# Substitutions in an antibody Fv against an HNH domain-containing protein

The target is an HNH domain-containing protein: MAFSEDIVSQAWKRAGGKCECRRSICGHSGRCNKTLLWGSRGADTEYGWEVHHINSDGPDSLSNCEILCQKCHKNTQSYGG

Starting Fv, numbered sequentially along each chain: VH: QVQLQESGPGLVKPSETLSLTCTVSGFSVSKYFSHWVRQAPGKGLEWLGVIFKSGTTYYNTPFTSRLTISVDTSKNQFSLKLSSVTAADTAVYYCARNEKEVIKHWGQGTLVTVSS VL: EIVLTQSPDFQSVTPKEKVTITCRASQSVESYLHWYQQKPDQSPKLLIKHISWPLSGIPSRFSGSGSGTDFTLTINSLEAEDAATYYCQQDLNMPPTFGQGTKLEIK

Modelled complex:
Amino acid sequence: MAFSEDIVSQAWKRAGGKCECRRSICGHSGRCNKTLLWGSRGADTEYGWEVHHINSDGPDSLSNCEILCQKCHKNTQSYGG
Amino acid sequence: QVQLQESGPGLVKPSETLSLTCTVSGFSVSKYFSHWVRQAPGKGLEWLGVIFKSGTTYYNTPFTSRLTISVDTSKNQFSLKLSSVTAADTAVYYCARNEKEVIKHWGQGTLVTVSS
Amino acid sequence: EIVLTQSPDFQSVTPKEKVTITCRASQSVESYLHWYQQKPDQSPKLLIKHISWPLSGIPSRFSGSGSGTDFTLTINSLEAEDAATYYCQQDLNMPPTFGQGTKLEIK
Repeated sequence: MAFSEDIVSQAWKRAGGKCECRRSICGHSGRCNKTLLWGSRGADTEYGWEVHHINSDGPDSLSNCEILCQKCHKNTQSYGG
Repeated sequence: QVQLQESGPGLVKPSETLSLTCTVSGFSVSKYFSHWVRQAPGKGLEWLGVIFKSGTTYYNTPFTSRLTISVDTSKNQFSLKLSSVTAADTAVYYCARNEKEVIKHWGQGTLVTVSS
Repeated sequence: EIVLTQSPDFQSVTPKEKVTITCRASQSVESYLHWYQQKPDQSPKLLIKHISWPLSGIPSRFSGSGSGTDFTLTINSLEAEDAATYYCQQDLNMPPTFGQGTKLEIK
């Protein structure tokens, strides 16, 4: 469903305000690390970001939560819904 | 109902180009990542490449000079061309599609034999 | 590229027994490790995604575990229909790679 704000806050702290994507299909070597702005959550802008379920069917847990820049987030949503 | 079906010649001569088409139904090829995977007789699975929704492609390193994957959105098809084939390219070829983050939907596979 | 090495390559098994198949990655694939089943003359079928999440319709006797570089597929009570080749697959790093496969036969 959706991550709690506590989980999002913890994930943001873990991420250090940067994109956590490690999938090389997104065009980066290792972790993406694109700088993000807290206030740009959900915005489709340069510093915008989303919370993402690593396993799309998995729980709303911290370990299943990933902070992604918009470019990397769009690469996980290859199936439009 | 999501379905993928490979078609093309089952026999290809050495040095020629292997050409296959994947016809899809139940979804639009333009909205998903489209993959090709092959399997030599008695061997394991080998990922060949992908074409993204954007039309950008990624090919497995051994195939970068010989492989072309393309899409025809008007026919709801995507295709594979592998040039300069040898007997080592004899395999069952599968087309496949992702389900969100993972490859889930596969065609039935088609055997292509490279022989003179 | 990430090499996945499965063990064993082959196993002959009596029905109702527990079977374990291992997959070792040459470097961490995090949770991006998936398991496929391929029966003779069939296309691969996705069983489990992200280490341990079974797909809809997969029998409960199948389970996955592990982390990082070491993963296990378990079949708790083998059925005759489970005779197949099993592959692990990673898609953290391009190119996606498969293990060499583990073939299960019924005694």

All structures and binding changes here are computational predictions, not experimental observations.

## VL Y32->Q/N93->Q

VL Y32->Q/N93->Q gives a large predicted loss against the start. Y32 hydrogen-bonds to target R23 and rests against R23 and I54, while N93 only grazes the target. The mutant cannot be placed reliably; losing the ring is a plausible but unisolated cause.

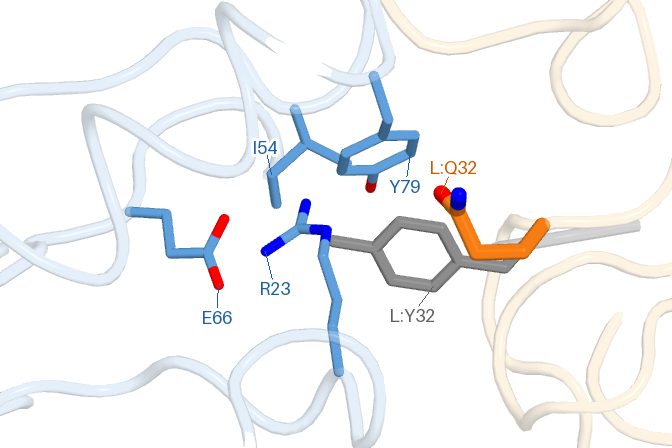
VL Y32->Q, with the old side chain gray, the new one orange, and target R23, I54, E66 and Y79 blue. In every panel, a dashed line is a polar contact in that particular model; the text goes by what most predictions agree on, which may be fewer bonds.

## VH K31->Y/VL K49->H

VH K31->Y/VL K49->H is predicted to impair binding severely. K31 is peripheral, but framework K49 forms a salt bridge with target D57 and a hydrogen bond with S56. A shorter, mostly neutral histidine probably sacrifices the bridge, though no dependable structure confirms this.

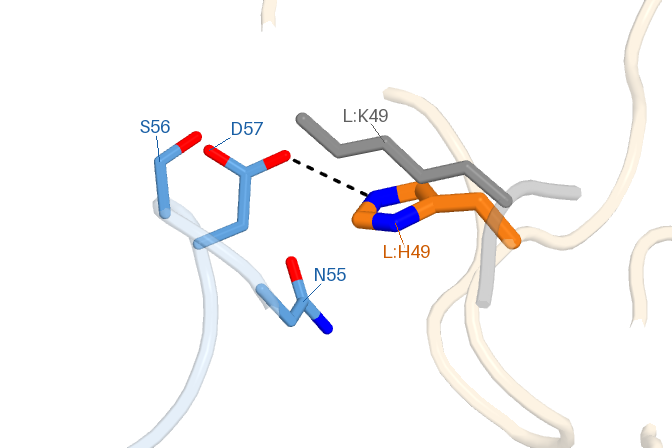
VL K49->H near target N55, S56 and D57.

## VH K53->T/VL Y32->F

Combining VH K53->T/VL Y32->F brings a predicted loss. Both original side chains make hydrogen bonds, K53 to the target's Q77 backbone and Y32 to its R23. The mutant's placement is uncertain, and neither substitution can be blamed alone.

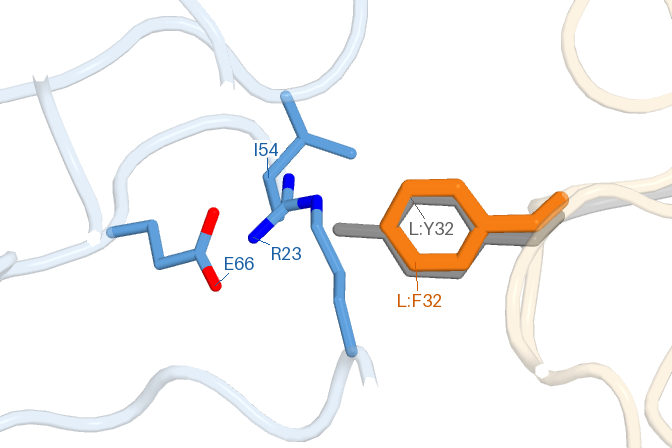
VL Y32->F near target R23, I54 and E66.

## VL S31->L

A large predicted loss follows VL S31->L. This CDR-L1 serine only brushes target I54. Leucine may be too bulky here, but no trustworthy complex emerges to explain the result.

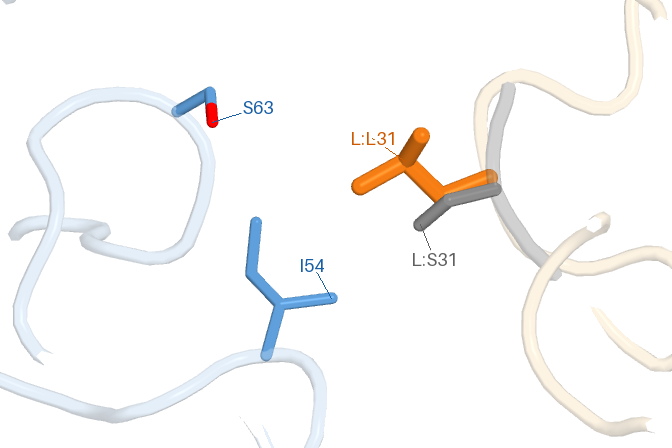
VL S31->L beside target I54 and S63.

## VL Y32->F/M94->I

VL Y32->F/M94->I is predicted to improve binding and replaces the start as the running best. F32 gives up the hydrogen bond to target R23 but still lies against R23 and I54. In CDR-L3, I94 keeps the backbone hydrogen bond to target S24 and the contact with I25. Elsewhere, VH E101 gains a hydrogen bond to target H52. Isoleucine, stiffer than methionine, may suit the hydrophobic contact, but the gain belongs to the pair.

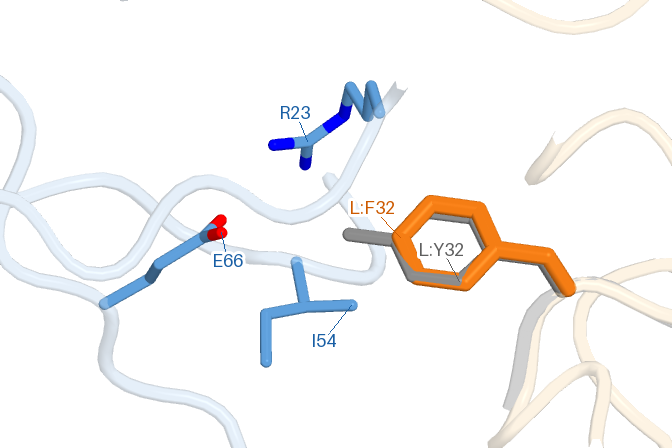
VL Y32->F with target R23, I54 and E66.

## VL I94->L

VL I94->L produces a predicted loss against the new running best. Leucine retains both the backbone bond to target S24 and the packing against I25, so the contacts do not explain the difference.

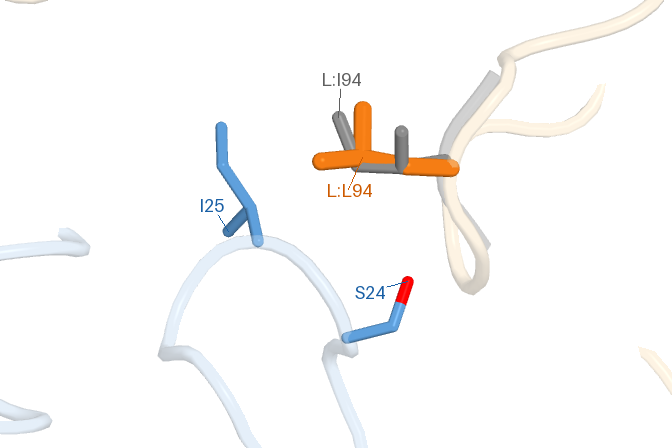
VL I94->L beside target S24 and I25.

## VH E101->L/VL H50->L

For VH E101->L/VL H50->L, the predicted loss is large. In the running best, CDR-H3 E101 makes a salt bridge with target R23 and a hydrogen bond with H52, while CDR-L2 H50 sits against target I54 and N55. The mutant has no reliable binding geometry. Two leucines plausibly match this largely polar surface poorly.

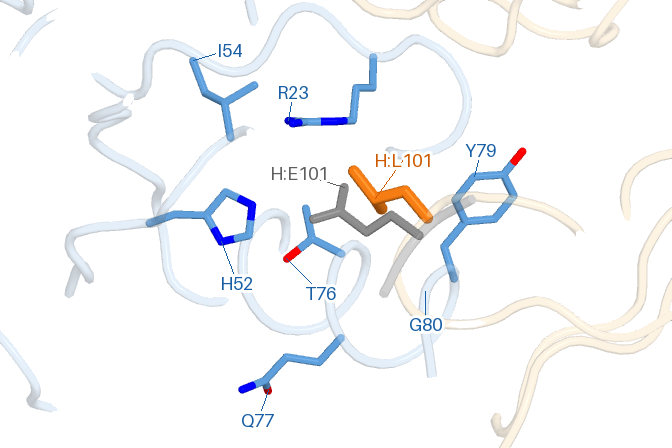
VH E101->L among target residues including R23, H52, T76 and Q77.

## VH F52->L

VH F52->L yields a predicted gain and is carried forward. This CDR-H2 position touches target I25 with either side chain, but VH F33 now reaches I25 too, and VL I94 adds contact with target S24. The smaller hydrophobe may let its neighbours settle more closely around this helical patch.

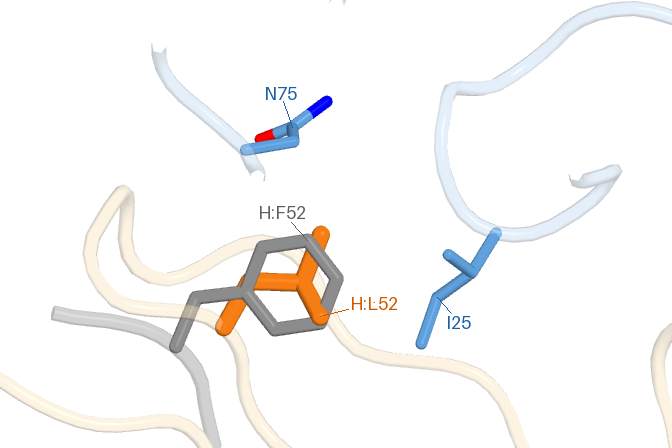
VH F52->L near target I25 and N75.

## VL L92->V

VL L92->V is predicted to impair binding sharply. L92, in CDR-L3, leans on target R22 and shares a backbone-to-backbone hydrogen bond with S24. Valine scarcely reaches either, and VL I94 also loses its backbone bond to S24. A shorter, beta-branched side chain may shift the loop enough to break both bonds.

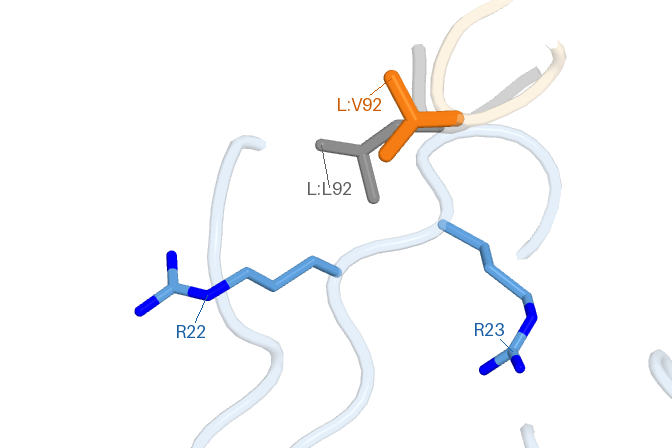
VL L92->V beside target R22 and R23.

## VL I94->L with VH L52 present

On this background, VL I94->L leaves predicted binding essentially unchanged, and I94 stays. Both isomers contact target S24 and I25 and keep the backbone bond. Given the earlier loss, the preference for isoleucine seems to depend on what else surrounds I25.

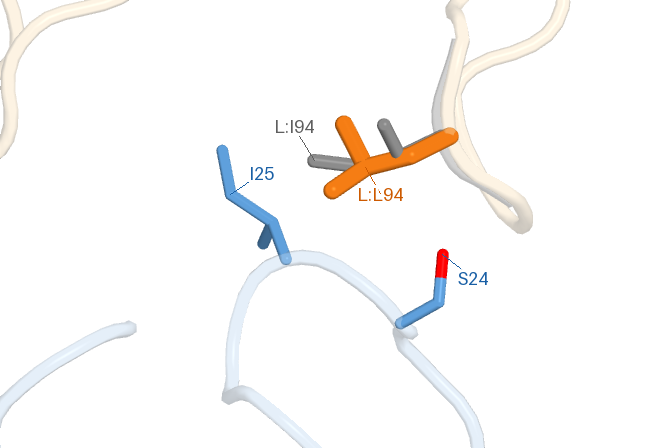
VL I94->L with target S24 and I25.

## VL H50->Q

The result of VL H50->Q is a predicted loss. Glutamine keeps contact with target N55 and adds a hydrogen bond to the I54 backbone, but gives up histidine's packing against I54. The new bond apparently does not repay the loss of the ring.

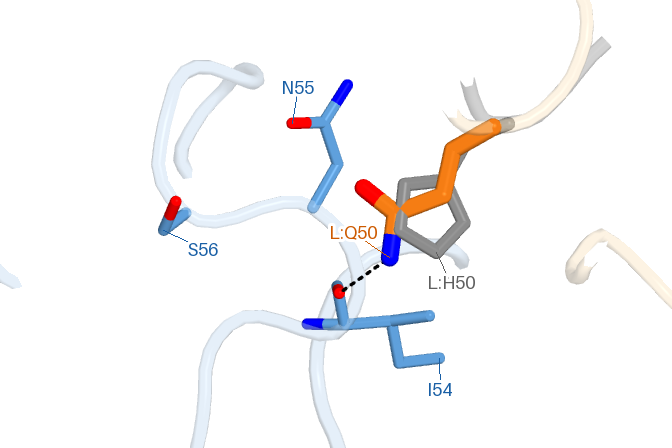
VL H50->Q near target I54, N55 and S56.

## VH E101->T

VH E101->T is predicted to impair binding. Threonine still touches target T76 but loses the R23 salt bridge and H52 hydrogen bond, presumably for lack of charge and reach. Neighbouring VH K100 also loses its salt bridge to target D57.

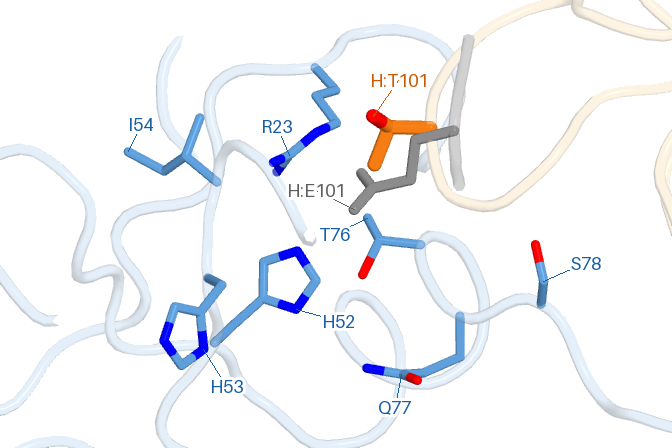
VH E101->T among target residues including R23, H52 and T76.

## VH K53->T

VH K53->T alone gives a large predicted gain and becomes the running best. The CDR-H2 lysine by now only skims target K74 and Q77, whereas threonine hydrogen-bonds to the Y79 backbone. VH F33 gains contact with target G80 and G81, including a backbone-to-backbone bond with G80, although VH E101 loses its bridge to target R23.

A short polar residue may make room for the target's C-terminal tail. The same substitution featured in an earlier predicted loss, paired with VL Y32->F on the start, so its benefit appears to depend on context.

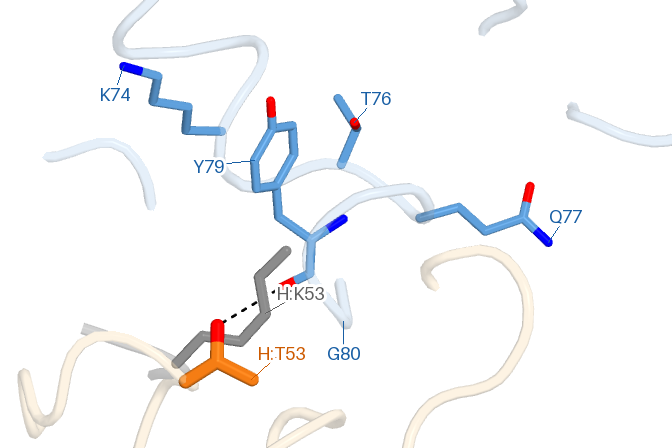
VH K53->T near target K74, T76, Q77, Y79 and G80.

## VH Y32->F

Removing a hydroxyl with VH Y32->F causes a predicted loss. The CDR-H1 tyrosine hardly meets target G80, and phenylalanine makes no lasting contact. Adjacent VH F33, however, loses its hold on target G80 and G81, even as the bridge from VH E101 to target R23 returns. The hydroxyl may support the tail contacts indirectly.

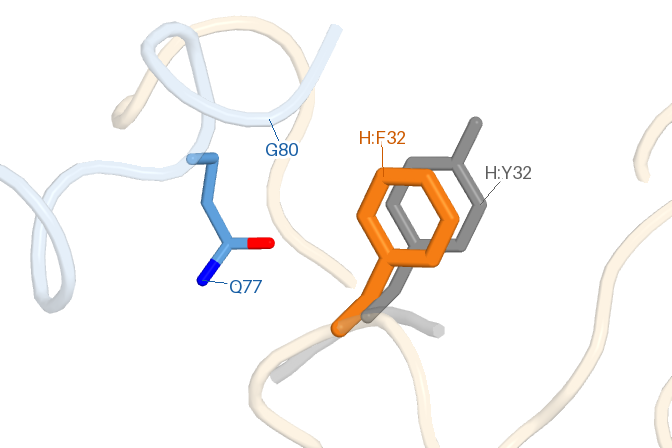
VH Y32->F near target Q77 and G80.

## VH K100->Q

VH K100->Q is predicted to impair binding greatly. The CDR-H3 lysine forms a salt bridge with target D57; glutamine instead hydrogen-bonds to S56, D57 and, through its backbone, G80. Meanwhile VH F33 trades target N75 and G80 for S78 and Y79. The neutral bonds seem a poor exchange for the charge pair and the previous tail arrangement.

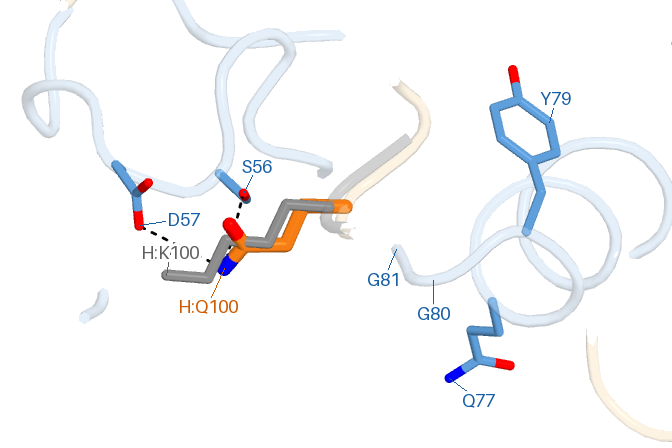
VH K100->Q among target residues including S56, D57, Q77 and G80.

## VL H50->L

By itself, VL H50->L brings a large predicted loss. Leucine touches target N55 but no longer I54, and VH F33 again slips from target G80 and G81 toward S78 and Y79. Both glutamine and leucine lose the I54 packing, suggesting that histidine's flat shape matters more than polarity or hydrophobicity alone.

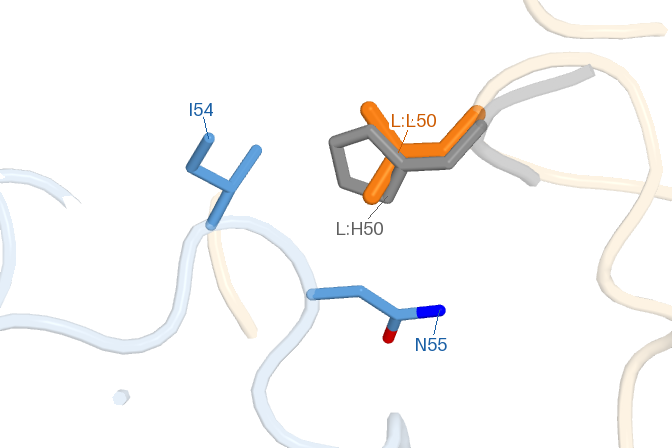
VL H50->L beside target I54 and N55.

## What the predictions favor

The overall best design carries VH F52->L/K53->T and VL Y32->F/M94->I, with a confidently modelled interface and a large predicted gain over the start.

Its sequence is: VH: QVQLQESGPGLVKPSETLSLTCTVSGFSVSKYFSHWVRQAPGKGLEWLGVILTSGTTYYNTPFTSRLTISVDTSKNQFSLKLSSVTAADTAVYYCARNEKEVIKHWGQGTLVTVSS VL: EIVLTQSPDFQSVTPKEKVTITCRASQSVESFLHWYQQKPDQSPKLLIKHISWPLSGIPSRFSGSGSGTDFTLTINSLEAEDAATYYCQQDLNIPPTFGQGTKLEIK

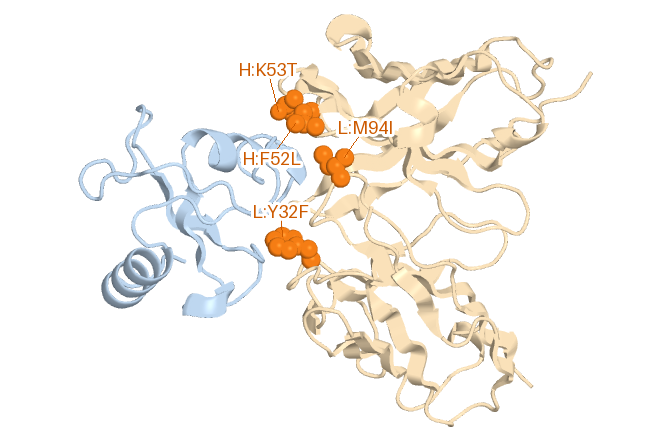
The whole final complex, with the target pale blue, the binder pale orange and side chains that differ from the start as orange spheres.

Around target R22 to I25, the predictions favor aliphatic side chains of particular shapes: leucine at VL 92 and VH 52, and isoleucine at VL 94, where leucine does as well once VH L52 is present. Against target I54 they favor rings, with an aromatic residue at VL 32 and histidine at VL 50.

Charged contacts complement this packing. VH K100 and VL K49 pair with target D57, and VH E101 reaches target H52. VL E30 pairs with target R22, though it is never varied. For the target's tail, the favored arrangement has a small, polar threonine at VH 53 and tyrosine at VH 32, with VH F33 holding target G80 and G81.

The predictions argue against valine at VL 92, leucine at VL 31, glutamine or leucine at VL 50, and neutralizing VH 100 or 101. They also warn against adding a hydrogen bond at the expense of existing packing or a salt bridge to target D57.